# Mutating a nanobody against a PqqD family protein

The target is a PqqD family protein from Pseudomonadota: MEQLFRRSGDIFAAPLDESVLLLNAETGRYHGLNGVAARIWEMLEQPVGEAELVSGLVAEFDVTPEECRREVSAFLTHLRDRGLLSAE

Starting nanobody, numbered sequentially rather than by an antibody scheme: QVQLVESGGGLVQVGGSLRLSCVVSGSVSSKYTIGWYRQAPGKRREMVADITSDGFMTYAGSVKGRFTISRDNAKKTSYLQMNNVKPEDTGVYYCRLESRNDYWGQGTQVTVSS

A model of the two together, with the target as the first chain:
Amino acid sequence: MEQLFRRSGDIFAAPLDESVLLLNAETGRYHGLNGVAARIWEMLEQPVGEAELVSGLVAEFDVTPEECRREVSAFLTHLRDRGLLSAE
Amino acid sequence: QVQLVESGGGLVQVGGSLRLSCVVSGSVSSKYTIGWYRQAPGKRREMVADITSDGFMTYAGSVKGRFTISRDNAKKTSYLQMNNVKPEDTGVYYCRLESRNDYWGQGTQVTVSS
């Protein structure tokens, strides 16, 4: 069974032109997401696995599955390190 | 050896703008996070903004909407655009490179005057 990723509960989002601005209420910090990053955050509205993220992004963007997997994995790590993903 | 050199600091009037640059030299992969920190006299060094190699940006709440971080991977350079500056933005601004190791620049002074 693949691990599911989900948003932390204290994150508020607002659209900003072509990007998304996130407020982490726990840390008081703001995060700017654009392009593929904003799309990944949208898909995380519900718990989702890495394989589903990759499959969805390859279908929408001109990217190879291998490149996409590397970028998704790196981005999920950045989200986790900044407290934007739930520990569970 | 990895080295970070900040530039662009100086005197700026309240409400004005200033652009800081941080050039990375030495042997480093393109997979690094680069950040800006600042320290006013008698205060703790605080995070201002950082940007990952894939463009994920993080800002301190105190600079939301006023500062913009960017990077040019080809030039190994990060920029901090400071707009609508306030007196509390006065301090030494340090560039930090996050990889397996942390590297810091020497800092560049920003002084906001009224």
């Amino acid at each position: 069974m693949e691990q599911l990723f989900r948003r932390s509960g204290d994150i508020f989002a607002a659209p900003l032109d072509e990007s998304v601005l996130l407020l982490n209420a726990e840390t008081g910090r703001y995060h700017g997401l654009n392009g593929v990053a904003a799309r990944i955050w949208e898909m995380l509205e519900q718990p989702v696995g890495e394989a589903e993220l990759v499959s969805g992004l390859v279908a929408e963007f001109d990217v190879t599955p291998e490149e996409c997997r590397r970028e998704v994995s790196a981005f999920l790590t950045h989200l986790r390190d900044r407290g934007l993903l739930s520990a569970e | 050896q990895v080295q970070l050199v900040e530039s662009g600091g100086g005197l700026v009037q309240v409400g004005g703008s200033l652009r800081l640059s941080c050039v990375v030299s030495g042997s480093v992969s393109s997979k690094y996070t680069i950040g800006w920190y600042r320290q006013a006299p008698g205060k703790r060094r605080e995070m201002v903004a950082d940007i990952t190699s894939d463009g994920f940006m993080t800002y301190a709440g105190s600079v939301k909407g006023r500062f913009t971080i960017s990077r040019d991977n080809a030039k190994k350079t990060s920029y901090l655009q400071m707009n609508n500056v306030k007196p509390e933005d006065t301090g030494v601004y340090y560039c930090r490179l996050e990889s397996r190791n942390d590297y810091w620049g020497q800092g560049t002074q920003v002084t906001v005057s009224s």

All structures and changes in binding here come from prediction, not measurement.

## 1. D54E/R100K

Problem: Binder Asp54, in CDR2, sits near the like-charged target Glu71, while Arg100, in CDR3, makes no lasting contact. How does D54E/R100K fare?

Solution: It outperforms the starting design in silico and becomes the reference. Glu54 rests against target Phe75 and hydrogen-bonds to His78, while binder Lys100 stays unengaged. The longer reach at 54 probably helps, though neither mutation is tested alone.

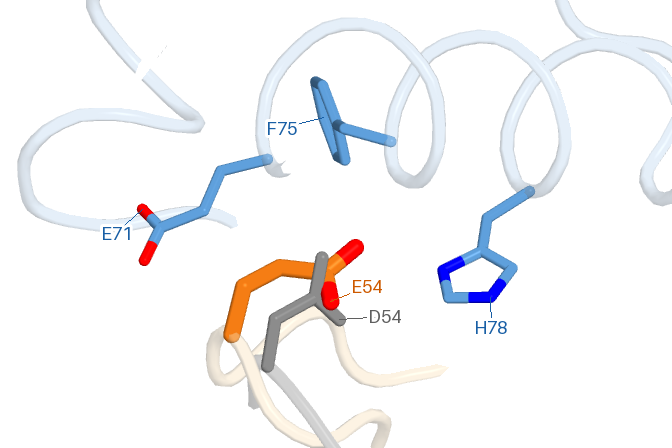
D54E, with the old side chain gray, the new one orange, and target Glu71, Phe75 and His78 blue. In every panel, a dashed line is a polar contact in that particular model; the description keeps to bonds found in a majority of the models.

## 2. D50W/M57S

Problem: In CDR2, Asp50 forms a salt bridge with target Arg82, and Met57 lies against target Gly32, their backbones hydrogen-bonded. What does D50W/M57S do?

Solution: It comes out far behind in the prediction. The mutant cannot be placed reliably, so its contacts are unknown. Trading a charge pair for a bulky ring may contribute.

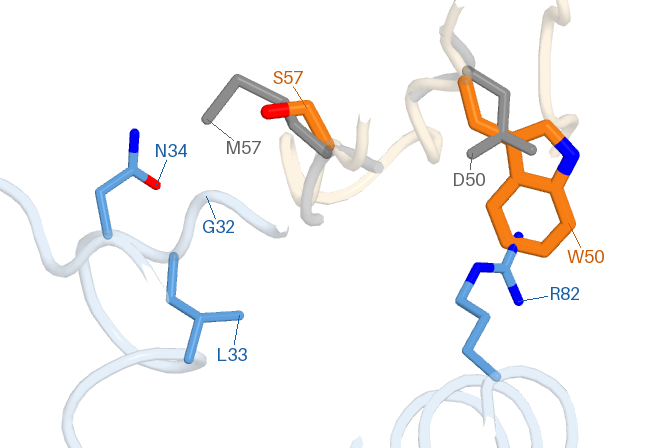
D50W/M57S laid onto the reference pose, near target Gly32 and Arg82.

## 3. T33F/M57Y

Problem: Binder Thr33, in CDR1, grazes target His78 and Arg82, and Met57 pairs with target Gly32. What follows from T33F/M57Y?

Solution: The pair is predicted to be strongly deleterious. No dependable binding arrangement emerges, perhaps because one or both rings crowd the interface.

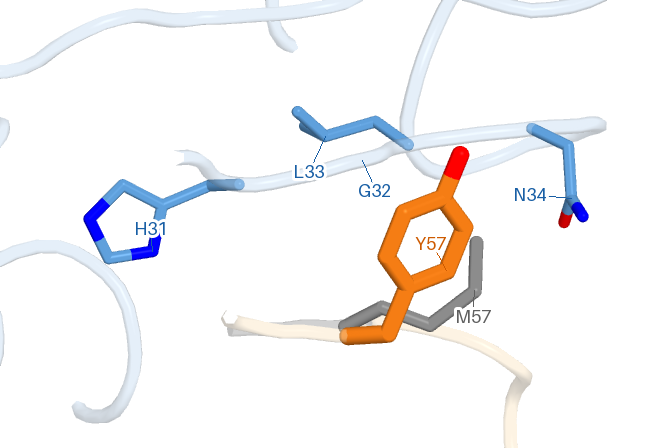
M57Y beside target His31, Gly32, Leu33 and Asn34.

## 4. F56L/S99Y

Problem: Phe56, in CDR2, nestles among target His31, Leu33, Phe75, His78, Leu79, Arg82 and Leu84. Ser99, in CDR3, has no regular partner. How does F56L/S99Y compare?

Solution: It comes out far ahead in the prediction, and both mutations enter the reference. Leu56 still touches target Leu33, Phe75, Arg82 and Leu84. New backbone hydrogen bonds join binder Glu54 and Gly55 to target Ala37 and Asn34, respectively, and Met57 reaches target Leu33. The smaller leucine may let the loop settle better, but a contribution from Tyr99 cannot be excluded.

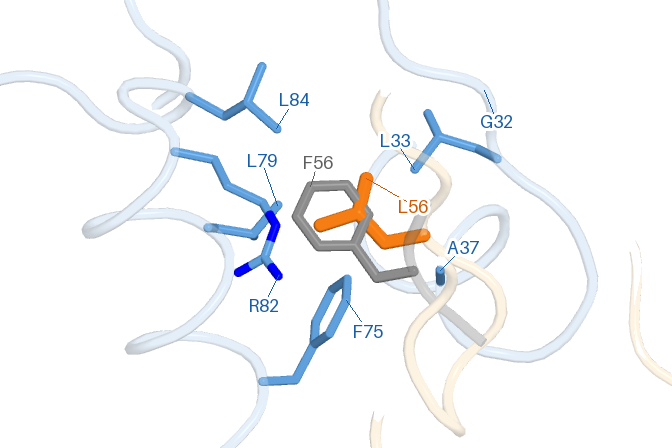
F56L among target Leu33, Phe75, Leu79, Arg82 and Leu84.

## 5. E54T

Problem: Binder Glu54 now touches target Phe75, hydrogen-bonds to His78 and the Ala37 backbone, and lies near Glu71. What is the effect of E54T?

Solution: It is predicted to be beneficial and is carried forward. Thr54 keeps the bond to target His78 and fits against Ala74, Phe75 and His78. Binder Thr52 also bonds to that histidine, and Leu56 exchanges target Phe75 for Leu79, although the recently gained backbone bonds disappear. A short, neutral hydroxyl side chain plausibly suits this helix by hydrogen-bonding without charge repulsion.

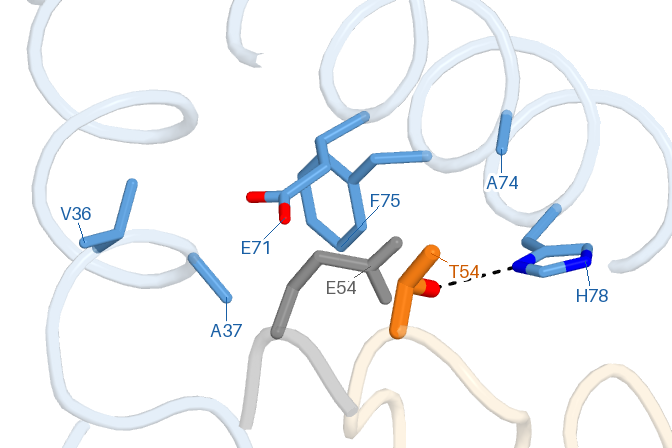
E54T beside target Glu71, Ala74, Phe75 and His78.

## 6. S30N

Problem: Ser30, in CDR1, has no persistent contact with the target. How does S30N fare?

Solution: It is predicted to be neutral and is not kept. Asn30 finds no partner either, which probably explains the tie.

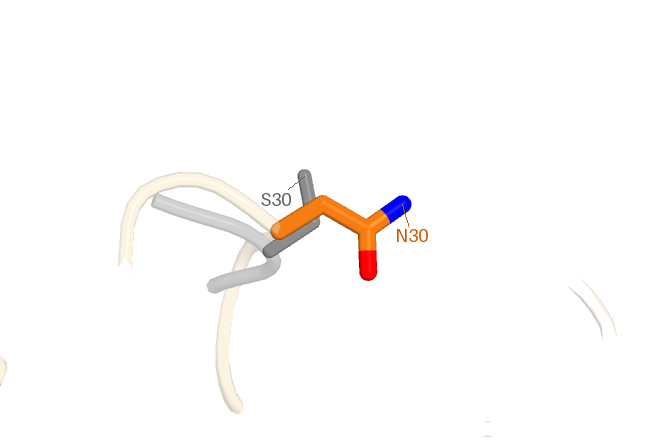
S30N, with no target residue close enough to draw.

## 7. V28I/S30N

Problem: Neither Val28 nor Ser30 in CDR1 steadily engages the target. What does V28I/S30N do?

Solution: The mutant matches the reference in silico and is set aside. Both new side chains appear to remain outside the interface.

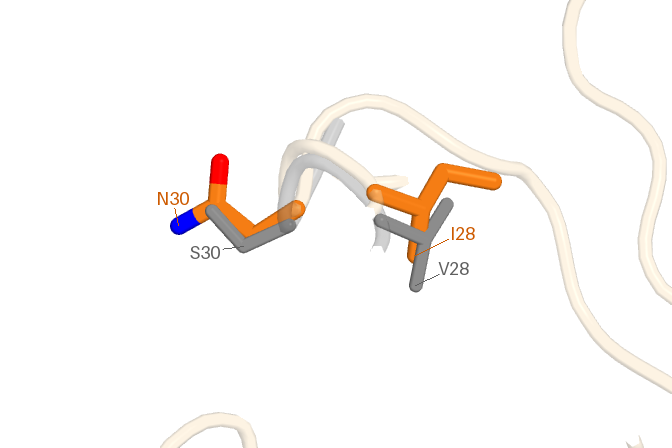
V28I/S30N, with no target residue in drawing range.

## 8. S30N/G55L

Problem: Binder Ser30 lacks a partner, and Gly55, in CDR2, only brushes target Gly32. What follows from S30N/G55L?

Solution: The prediction comes out level, so the reference stands. Asn30 stays free and Leu55 remains marginal. Binder Leu56 loses contact with target Arg82 at no evident cost.

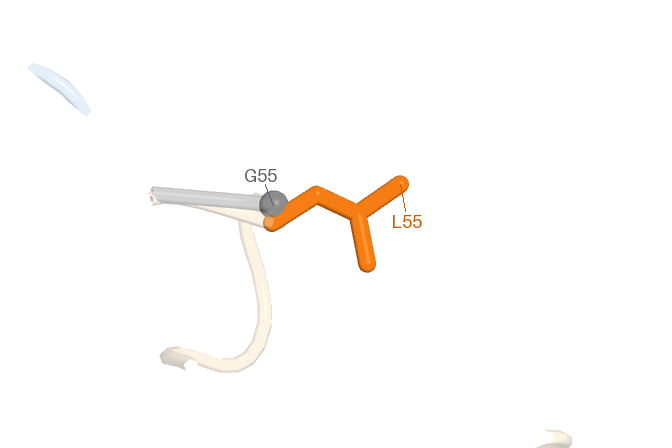
G55L in the double mutant, with no target residue near enough to show.

## 9. G55L

Problem: Binder Gly55 skims target Gly32. How does G55L perform alone?

Solution: Predicted binding is essentially unchanged, and glycine stays. Leu55 makes the same glancing contact, suggesting that its added bulk finds little to hold.

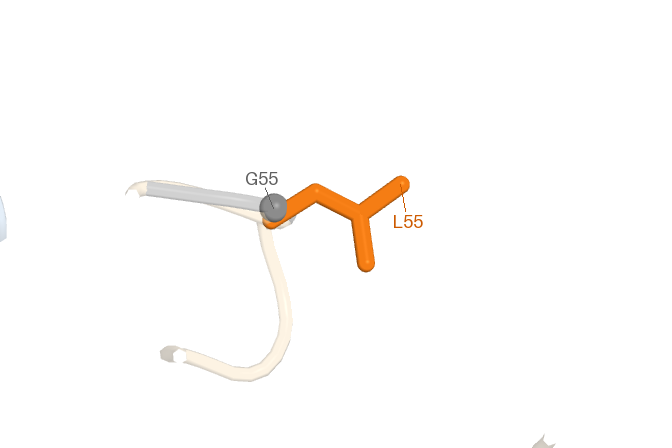
G55L alone, with no target residue close enough to appear.

## 10. S53T/M57Q

Problem: In CDR2, Ser53 lightly touches target His78, while Met57 pairs with target Gly32. How does S53T/M57Q compare?

Solution: It underperforms the reference in silico. Both positions keep their contacts, and binder Met47 gains one with target Arg29, so the contacts do not explain the decline.

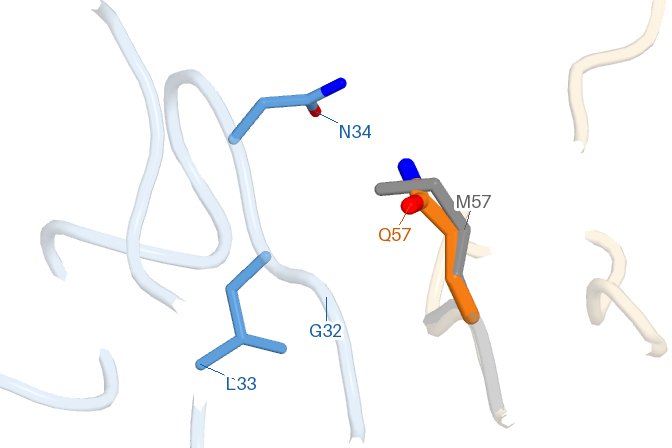
M57Q beside target Gly32, Leu33 and Asn34.

## 11. V28I

Problem: Binder Val28 makes no sustained target contact. What does V28I do by itself?

Solution: The mutation is neutral in the prediction and is not adopted. Ile28 is equally unengaged, so its extra carbon probably goes unused.

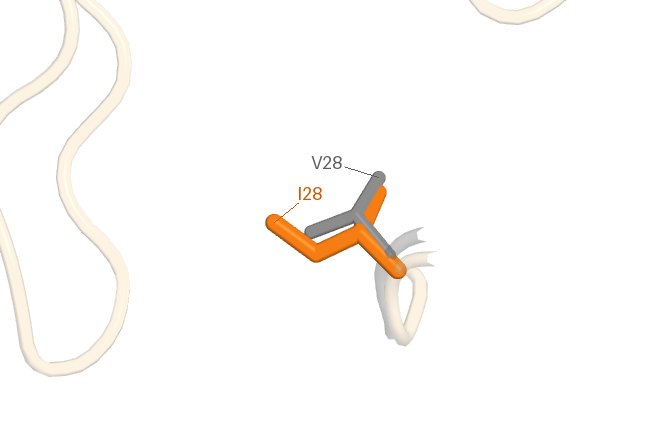
V28I, with no target residue near enough to draw.

## 12. T54V

Problem: Binder Thr54 lies against target Ala74, Phe75 and His78, hydrogen-bonding to the last. What is the effect of T54V?

Solution: The mutant falls far behind in the prediction. Val54 retains only target Phe75, and binder Leu56 loses target Leu79 and Leu84. New contacts with target Arg29 and Tyr30 do not compensate. Valine resembles threonine in shape but has a methyl in place of the hydroxyl, which points to the hydrogen bond as important.

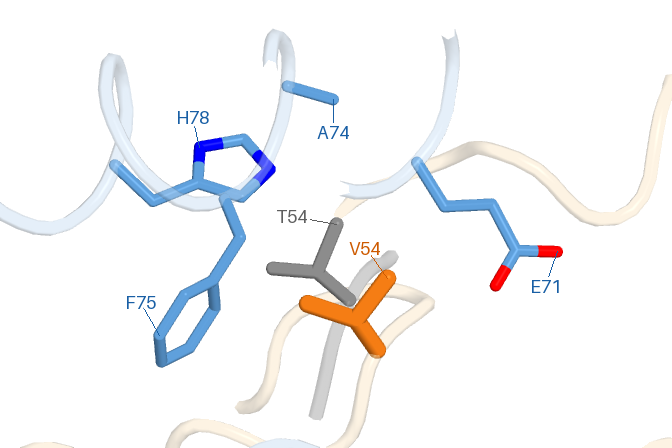
T54V facing target Glu71, Ala74, Phe75 and His78.

## 13. T54L

Problem: Binder Thr54 bonds to target His78 and touches Ala74 and Phe75. How does T54L fare?

Solution: It is predicted to be deleterious. Leu54 meets target Glu71 and Phe75, and binder Lys31 gains a salt bridge with target Glu67. However, neither binder position 52 nor 54 now bonds to target His78, a loss that likely outweighs the gains.

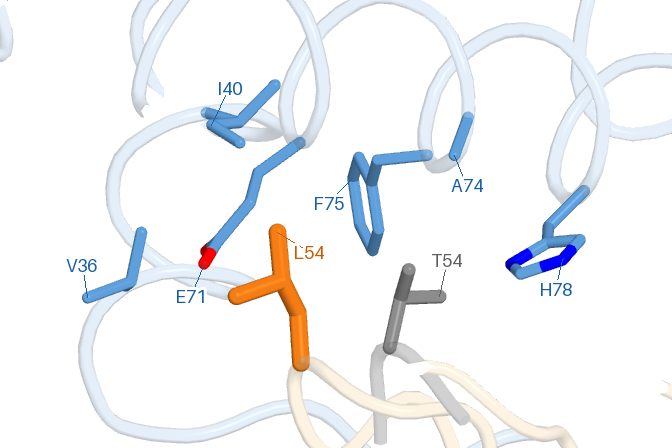
T54L near target Glu71, Phe75 and His78.

## 14. T52S/M57H

Problem: Binder Thr52 touches and hydrogen-bonds to target His78, and Met57 pairs with target Gly32. What follows from T52S/M57H?

Solution: It underperforms by a wide margin in silico. Both new residues preserve those contacts, but binder Leu56 and Tyr59 lose their packing against target Leu84 and Tyr30, respectively, while Lys64 reaches target Leu21. The interface may have shifted, and either mutation could be responsible.

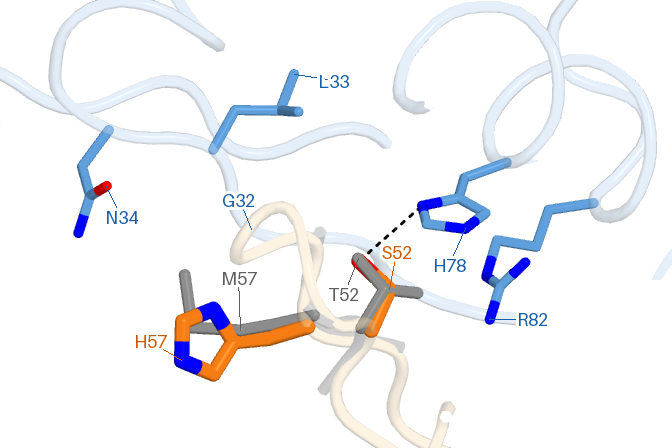
T52S/M57H with target Gly32, Leu33, His78 and Arg82.

## 15. T54Y

Problem: Binder Thr54 sits on target Ala74 and Phe75 and bonds to His78. What does T54Y do?

Solution: The predicted effect is strongly deleterious. Tyr54 contacts target Glu71, Ala74 and Phe75, but both hydrogen bonds to His78 vanish. Its hydroxyl presumably lies too far out to replace threonine's.

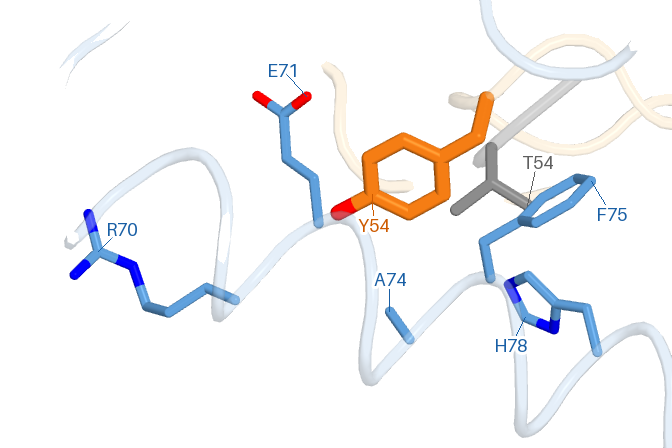
T54Y alongside target Glu71, Ala74, Phe75 and His78.

## 16. L56Q

Problem: Binder Leu56 is surrounded by target Leu33, His78, Leu79, Arg82 and Leu84. How does L56Q compare?

Solution: It comes out far behind the reference in the prediction. Its placement on the target is uncertain, but a polar amide probably suits this largely hydrophobic pocket poorly.

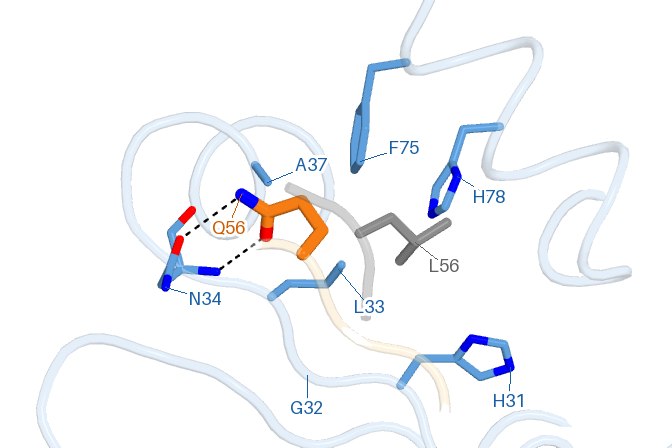
L56Q near target Leu33, Phe75 and His78.

## 17. T54R/G55D

Problem: Binder Thr54 engages target Ala74, Phe75 and His78, while Gly55 grazes target Gly32. How does T54R/G55D fare?

Solution: In silico, it underperforms. Arg54 forms a salt bridge with target Glu71 and touches Ala74 and His78, while binder Asp55 stays peripheral. The new charge pair apparently cannot replace the hydrogen bond to the histidine, though Asp55 may share the blame.

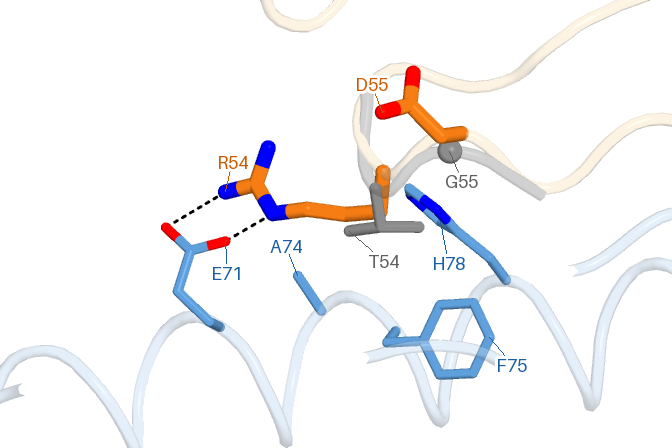
T54R/G55D with target Glu71, Ala74, Phe75 and His78.

## 18. D50S

Problem: Binder Asp50 makes a salt bridge with target Arg82. What is the effect of D50S?

Solution: It is predicted to be deleterious. Ser50 hardly reaches the arginine, and binder Tyr59 loses its packing against target Tyr30, although Met47 gains target Arg29. The missing salt bridge is the likely cause.

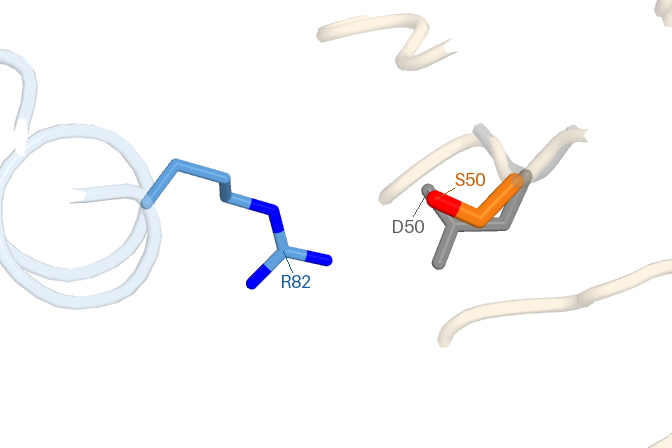
D50S opposite target Arg82.

## What the target wants

The best design is mutant 5, which carries D54T/F56L/S99Y/R100K, far outperforms the start in silico and has a confidently predicted interface: QVQLVESGGGLVQVGGSLRLSCVVSGSVSSKYTIGWYRQAPGKRREMVADITSTGLMTYAGSVKGRFTISRDNAKKTSYLQMNNVKPEDTGVYYCRLEYKNDYWGQGTQVTVSS

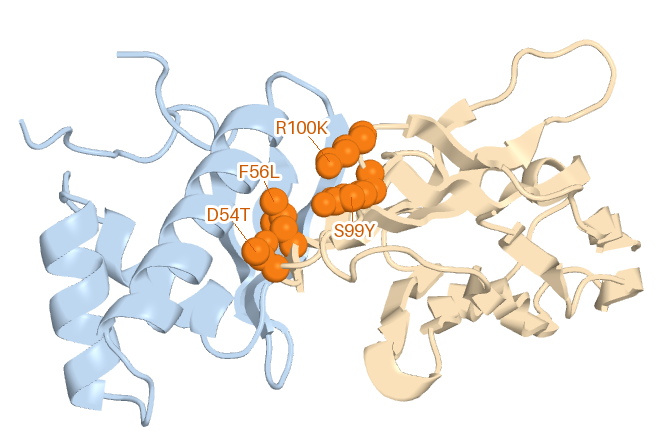
The final complex, with the target pale blue, the binder pale orange and side chains that differ from the start as orange spheres.

The predictions favor an interface carried by CDR2. Against the target's helix, they favor an acidic residue at binder position 50 to pair with target Arg82, and threonines at 52 and 54 to hydrogen-bond with target His78, with the clearest evidence at 54. Binder position 56 appears best served by a compact hydrophobic side chain such as leucine.

Along the target's strand, binder Met57 and Tyr59 make backbone bonds to target Gly32 and Tyr30. Binder Thr58 hydrogen-bonds to target His31 and Arg82, and framework Lys64 leans on target Tyr30. Keeping Met57 is prudent, since every mutant replacing it falls behind in the prediction, though always with a second mutation.

The predictions disfavor removing the charge at binder position 50, placing purely hydrophobic or bulky residues at 54, and putting a polar amide at 56. The mutations tried at 28, 30 and 55 make little predicted difference, and Tyr99 and Lys100 are carried along without any demonstrated role.